The target is an acylamino-acid-releasing enzyme from the Bacteroidota/Chlorobiota group.

Target sequence: MVENHGGPILNYGDRFSAEIQLYAAAGYIVFYPNPRGSTSYGEEFANLLFNNYPGEDYIDVMDGVDELIKKGIAHEDQLYVTGGSAGGIMTAWIIGKNNRFEAAVVAKPVMNWISKTLVADNYFYYANSRYPGQPWENFDTYWKFSPLSLVGNVETPTMVMVGMNDLRTPPSEAKQLYHALKLRKIETVLVEIPGAGHGIAAKPSNLIAKVANTLAWFEKYKKEN

Starting minibinder sequence: QPLHFDRADAEFIKYMAEFAEALEDDPDGDELLTTFVDAFFAGNKDVRKAFEKFARAAKKGSDATLKNEKKLKKLLKKLLKERRAAAQ

The structures and binding outcomes here are all predictions, with no experimental measurements behind them.

## Mutant 1

Binder Phe12 went to Gly and Leu33 to Ala. Phe12, in helix 1, had only grazed target Leu22, while Leu33, in helix 2, had rested against target Pro204, Leu207 and Ile208. Predicted binding worsened relative to the start, and the binder could not be placed reliably. Shortening Leu33 probably left a hydrophobic patch uncovered, though glycine may also have loosened helix 1.

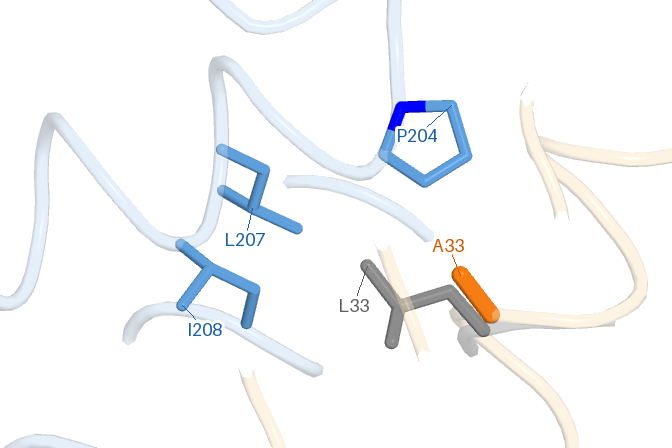
Leu33 to Ala, overlaid on the earlier pose, with the old side chain gray, the new one orange and target Pro204, Leu207 and Ile208 blue. Throughout, dashed lines are the polar contacts of just the one model drawn; the description keeps to bonds found in a majority of the models.

## Mutant 2

Binder Leu23 went to Ile, Leu33 to Trp and Thr34 to Val. Both leucines had touched target Pro204, and Thr34 had hydrogen-bonded to the backbone of target Asp14. Bearing these substitutions, the binder was predicted to bind less strongly than the start. No dependable binding mode emerged. Tryptophan may have been too bulky, and valine lacks threonine's hydroxyl, but the effects could not be separated.

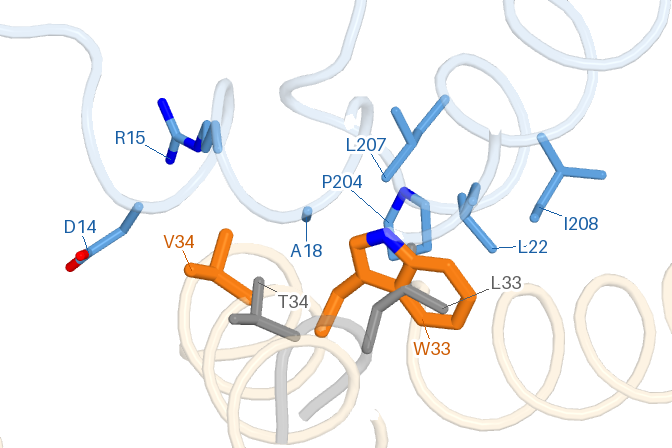
Leu33 to Trp and Thr34 to Val, near target Asp14, Pro204, Leu207 and Ile208.

## Mutant 3

Binder Phe5, a loop residue with no lasting target contact, went to Met. The target was expected to associate less readily with this variant than with the start. Its placement was uncertain, and the contacts did not explain the loss.

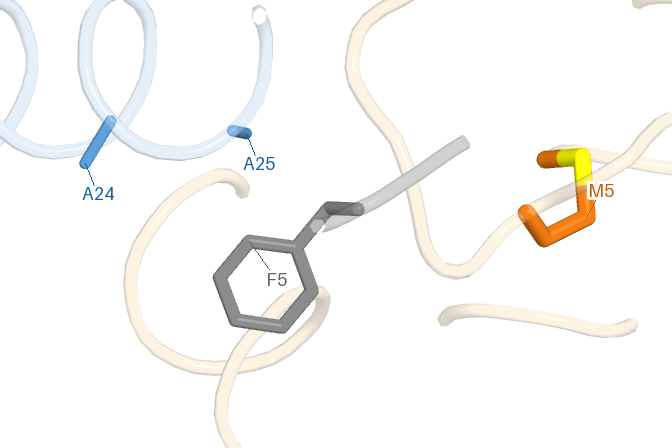
Phe5 to Met, with target Ala24 and Ala25.

## Mutant 4

Binder Glu24 went to Tyr. From helix 1, the glutamate had hydrogen-bonded to both the backbone and the side chain of target Ser205. The computed verdict was weaker binding, without a trustworthy arrangement of the complex. A large phenol presumably could not replace the carboxylate in those bonds.

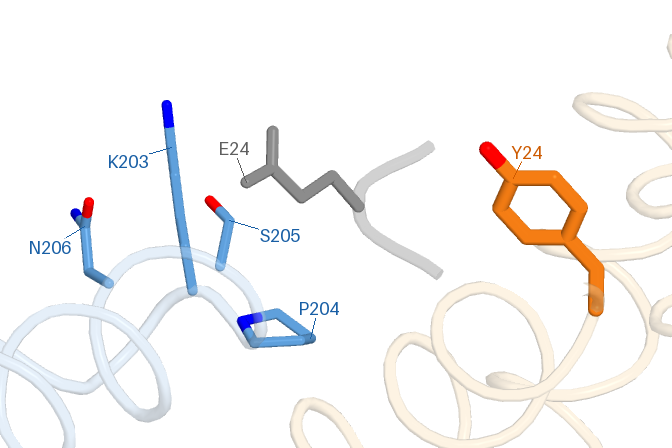
Glu24 to Tyr, with target Lys203 through Asn206.

## Mutant 5

Binder Ala8 went to Lys, Ala20 to Trp and Glu24 to Asn. Ala8 had touched target Ala25, Ala20 had lain against target Pro204 and Ile208, and Glu24 had held target Ser205. With these substitutions, the binder was modelled to bind less strongly, so the start remained the best design so far. No clear docking position was found. Large residues may not have fitted where the alanines sat, and the loss of the carboxylate could also have mattered.

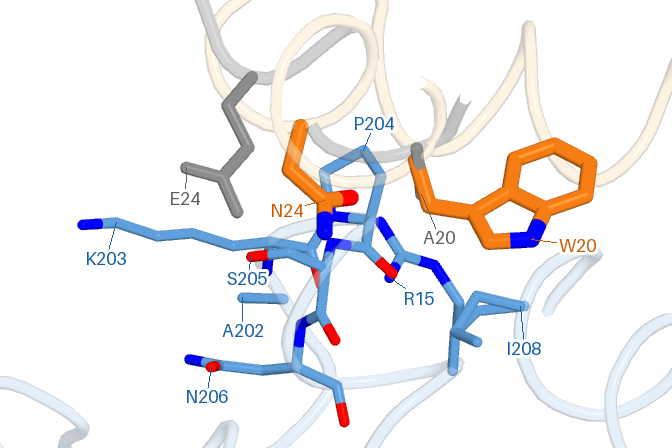
Ala20 to Trp and Glu24 to Asn, near target Pro204, Ser205 and Ile208.

## Mutant 6

Binder Glu24, the partner of target Ser205, went to Asp. The target was predicted to associate far more readily with this variant, which became the best design so far.

Asp24 kept the hydrogen bonds to Ser205 and added contact with target Lys203, while binder Ala20 now also met Ser205. That serine lies near the start of a target helix, where exposed backbone NH groups generally welcome a carboxylate. Offering the same group on a shorter, less flexible side chain probably let helix 1 settle closer.

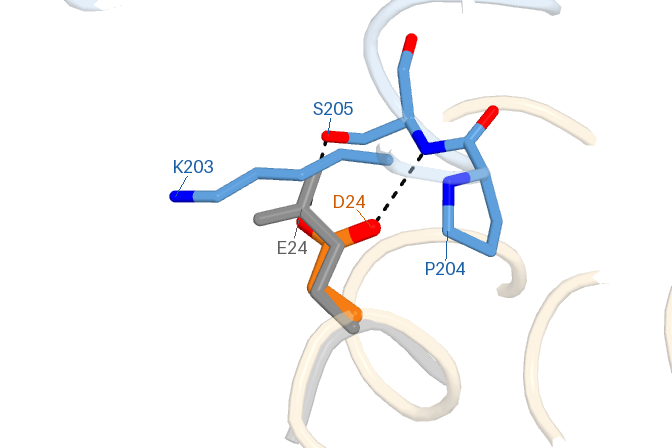
Glu24 to Asp, with target Lys203, Pro204 and Ser205.

## Mutant 7

On the Asp24 design, binder Ala17 went to Gly and Glu21 to Lys, both in helix 1. Ala17 had leaned on target Ile208, and Glu21 had just brushed target Ser205. Predicted binding improved, and both substitutions were carried forward. Gly17 and Lys21 made only faint contact with those same partners, so the contacts offered no explanation for the gain.

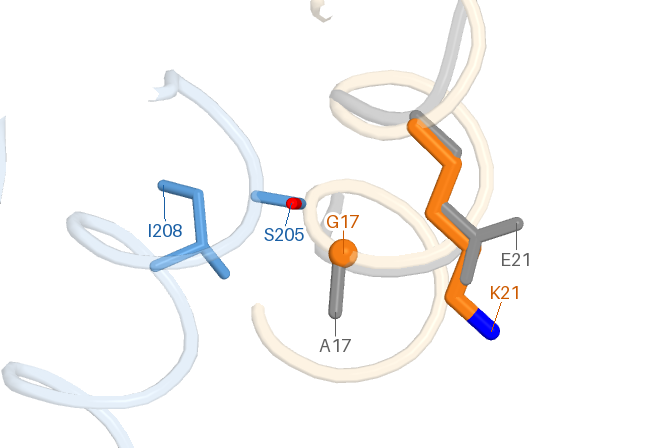
Ala17 to Gly and Glu21 to Lys, with target Ser205 and Ile208.

## Mutant 8

Binder Ile13 went to Leu, Met16 to Leu and Asp30 to Met. In the best design so far, Ile13 had touched target Ala212 and Leu215, and Met16 target Leu22 and Ile208. Asp30, salt-bridged to target Arg15 in the starting design, by now only skimmed target Pro204. Carrying all three substitutions, the binder was expected to bind more strongly, and it became the new best design so far.

Leu13 lay against target Val211 and Ala212, Leu16 kept Ile208, and Met30 rested on Arg15 and Pro204. Methionine plausibly covered the proline ring and arginine's aliphatic stem better than a short acid did, although none of the three was tested alone.

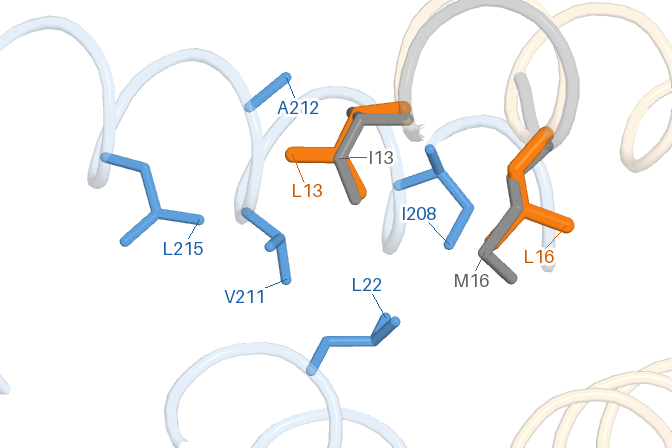
Ile13 to Leu and Met16 to Leu, with target Leu22, Ile208, Val211, Ala212 and Leu215.

## Mutant 9

Binder Asp38 went to Glu and Ala85 to Lys. Asp38, in helix 2, had hydrogen-bonded to target Gln21, whereas Ala85, in helix 4, had no regular partner. Modelled association was about as favorable as before, and neither substitution was kept. Glu38 only grazed Gln21, while binder Met30 picked up target Ala202. The hydrogen bond was perhaps worth little, or its loss was offset.

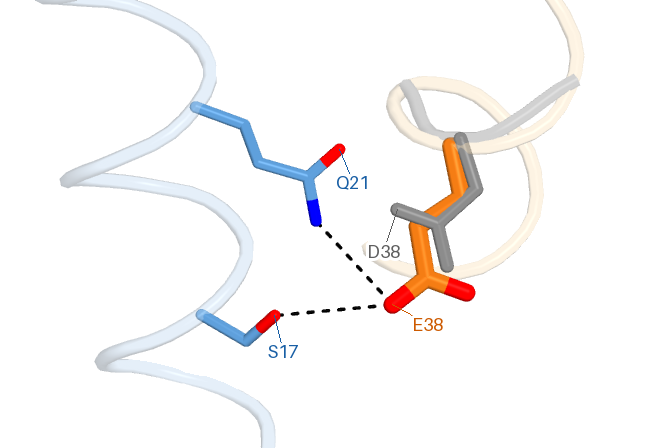
Asp38 to Glu, with target Ser17 and Gln21.

## Mutant 10

Binder Glu31 went to Gln. The glutamate, in helix 2, had placed its negative charge close to target Asp14. Predicted binding held about steady, so Glu31 stayed. Gln31 lay against Asp14 without the charge conflict, which suggested that the repulsion had cost little.

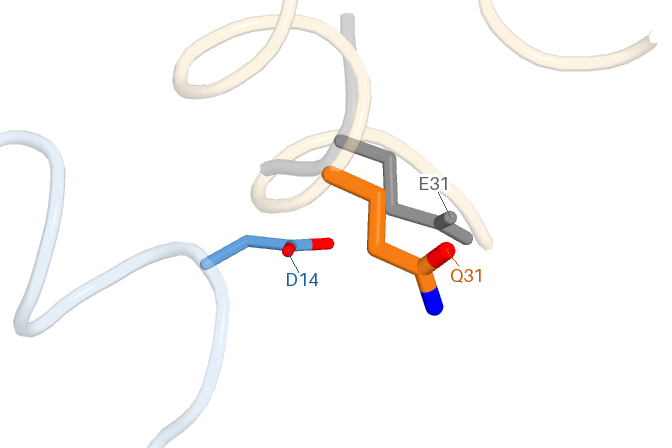
Glu31 to Gln, with target Asp14.

## Mutant 11

Binder Glu31 to Gln, beside target Asp14, was combined with Glu52 to Asn and Glu69 to Arg, at noncontacting sites in helices 3 and 4. So altered, the binder was computed to bind with much the same strength, and nothing was carried forward. None of the new residues consistently met the target, which probably explained why the shift in charge mattered so little.

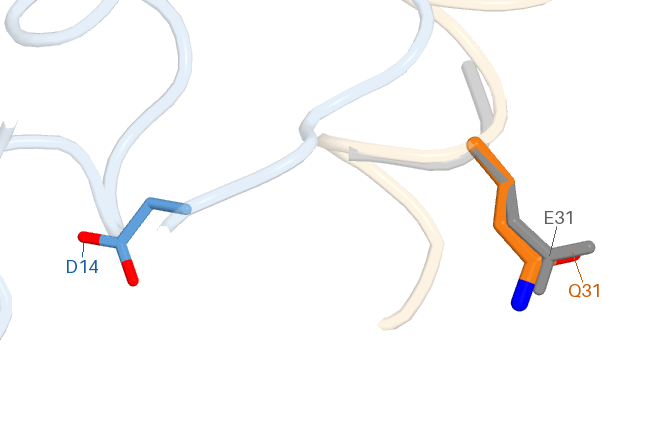
Glu31 to Gln, shown beside target Asp14.

## Mutant 12

Binder Ala8 went to Trp, Asp24 to Tyr and Glu31 to Leu. In the best design so far, Ala8 had nestled among target Leu22, Ala25 and Ala26, with a backbone-to-backbone hydrogen bond to Ala25. Asp24 had held target Ser205, and Glu31 had sat near target Asp14. The target was predicted to associate far less readily with this variant.

Trp8 scarcely reached Ala26. Tyr24 gave up Ser205 for contact and a backbone hydrogen bond with target Lys203, and Leu31 had no stable partner. Binder Leu13 lost target Val211, though binder Met30 gained target Ala202 and Lys203. The aromatic residues probably disrupted two snug sites at once.

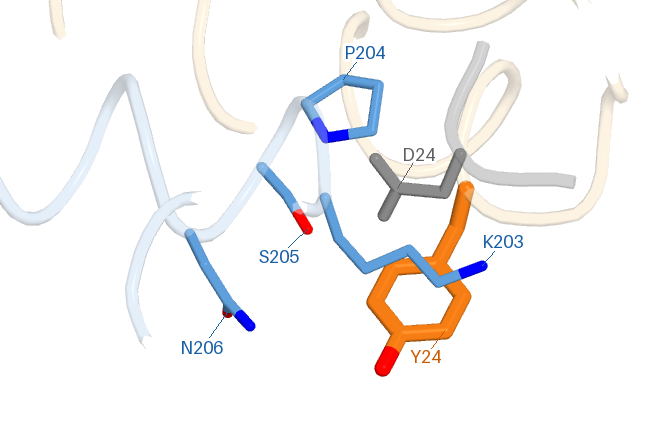
Asp24 to Tyr, with target Lys203 through Asn206.

## Mutant 13

Binder Arg7, a loop residue lightly touching target Ala25 and Ala26, went to Lys. The computed verdict was essentially no change, and Arg7 stayed. Lys7 still brushed Ala25, consistent with a conservative swap at the edge of the interface.

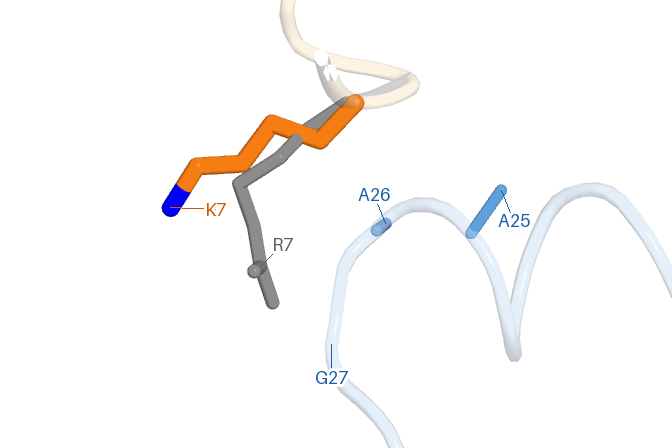
Arg7 to Lys, with target Ala25, Ala26 and Gly27.

## Mutant 14

Binder Leu13 went to Met and Thr34 to Arg. Leu13 had contacted target Val211 and Ala212, and Thr34 had bonded to the backbone of target Asp14. Bearing this pair, the binder had about the same predicted affinity, and neither substitution was retained.

Met13 additionally reached target Leu22, Ile208 and Leu215, while Arg34 lay along target Asp14 and Ser17 and hydrogen-bonded to the serine. The cost of ordering long, flexible side chains may have cancelled the benefit of wider contact.

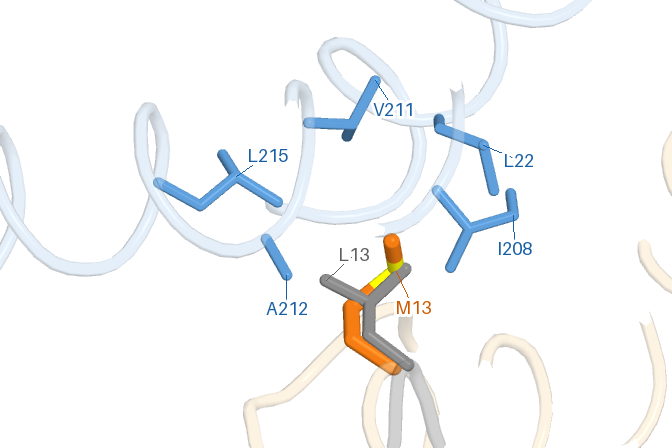
Leu13 to Met, with target Leu22, Ile208, Val211, Ala212 and Leu215.

## Mutant 15

Binder Leu13 went to Gly, Glu31 to Asp and Leu33 to Tyr. Leu13 had covered target Val211 and Ala212, Glu31 had neighbored target Asp14, and Leu33 had covered target Pro204 and Ile208. This variant was modelled to associate far less readily than the best design so far.

The binder shifted on the target. Gly13 hardly met Ile208, Asp31 had no lasting contact, and Tyr33 lay on Pro204, Leu207 and Ile208. Binder Ala8 lost target Ala25 and Ala26, including its hydrogen bond, although binder Met30 and Val37 gained contacts. Removing one leucine while enlarging the other may have tilted the helices.

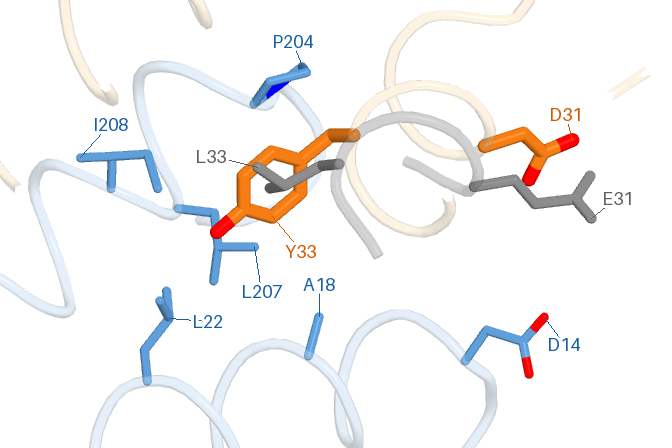
Leu33 to Tyr and Glu31 to Asp, near target Asp14, Pro204, Leu207 and Ile208.

## Mutant 16

Binder Lys21 went to Tyr, Asp24 to Trp and Asp38 to His. Lys21 had grazed target Ser205, Asp24 had hydrogen-bonded to it, and Asp38 had bonded to target Gln21. Predicted binding worsened.

Tyr21 rested on Ser205, and His38 preserved the Gln21 bond. Trp24 met target Lys203 and Asn206, with a backbone hydrogen bond to Lys203, but lost the Ser205 bonds. That loss was the likeliest cause, in line with the tyrosine variants at this position.

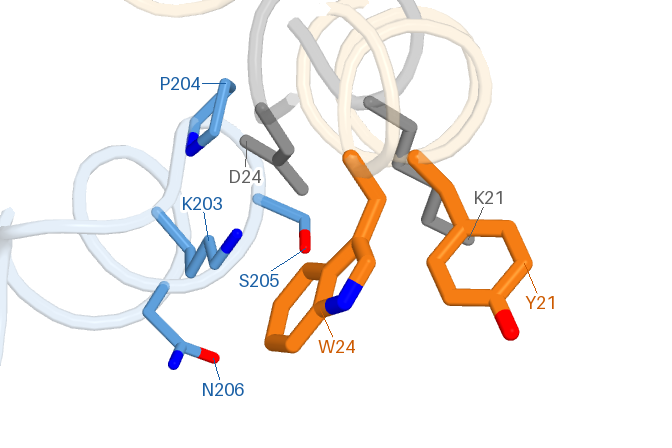
Asp24 to Trp and Lys21 to Tyr, with target Lys203 through Asn206.

## Mutant 17

Binder Asp9 went to Ser, Ala22 to Gly and Glu31 to Gln. The first two had no persistent target contact, and Glu31 had lain near target Asp14. With these substitutions, the binder was expected to bind about as strongly as before, and none was kept. Gln31 only brushed Asp14, and binder Met30 gained target Ala202. All three positions seemed peripheral to binding.

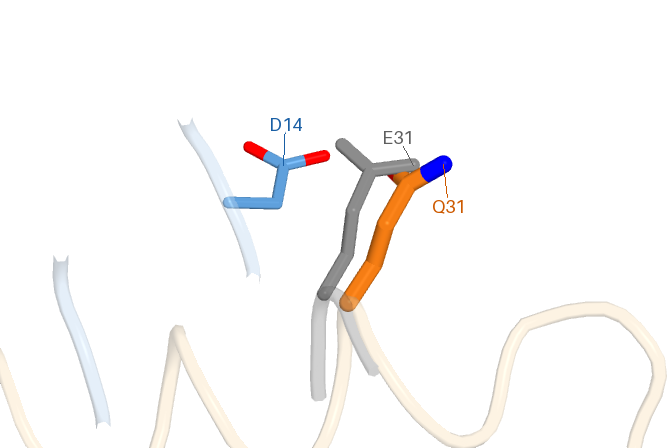
Glu31 to Gln, alongside target Asp14.

## What the predictions favor

The best design overall was mutant 8, predicted to bind far better than the start. It carried Ile13 to Leu, Met16 to Leu, Ala17 to Gly, Glu21 to Lys, Glu24 to Asp and Asp30 to Met.

Final sequence: QPLHFDRADAEFLKYLGEFAKALDDDPDGMELLTTFVDAFFAGNKDVRKAFEKFARAAKKGSDATLKNEKKLKKLLKKLLKERRAAAQ

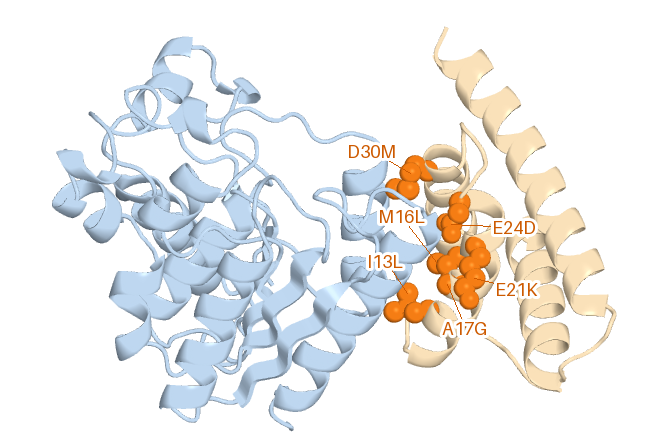
The whole final complex, with the target pale blue, the binder pale orange and side chains that differ from the start as orange spheres.

The clearest predicted preference was for a short carboxylate at binder position 24, hydrogen-bonded to target Ser205. Around it, the models favored medium-sized nonpolar side chains at binder positions 13, 16, 23, 30 and 33, covering target Pro204, Ile208, Val211 and Ala212, and small residues at positions 8 and 20. These assignments were less certain because the substitutions came in groups.

Along the target's other contact helix, binder Val37 and Phe41, never varied, met Gln21, Leu22 and Ala25. Binder Thr34 and Asp38 supplied hydrogen bonds but tolerated other polar residues, and neutralizing binder Glu31 brought no clear gain.

The predictions argued against aromatic residues at binder position 24 and against swapping Phe5 for Met. More tentatively, they disfavored bulk at positions 8 and 20, glycine at 12 or 13, and anything much smaller or larger than leucine at 33.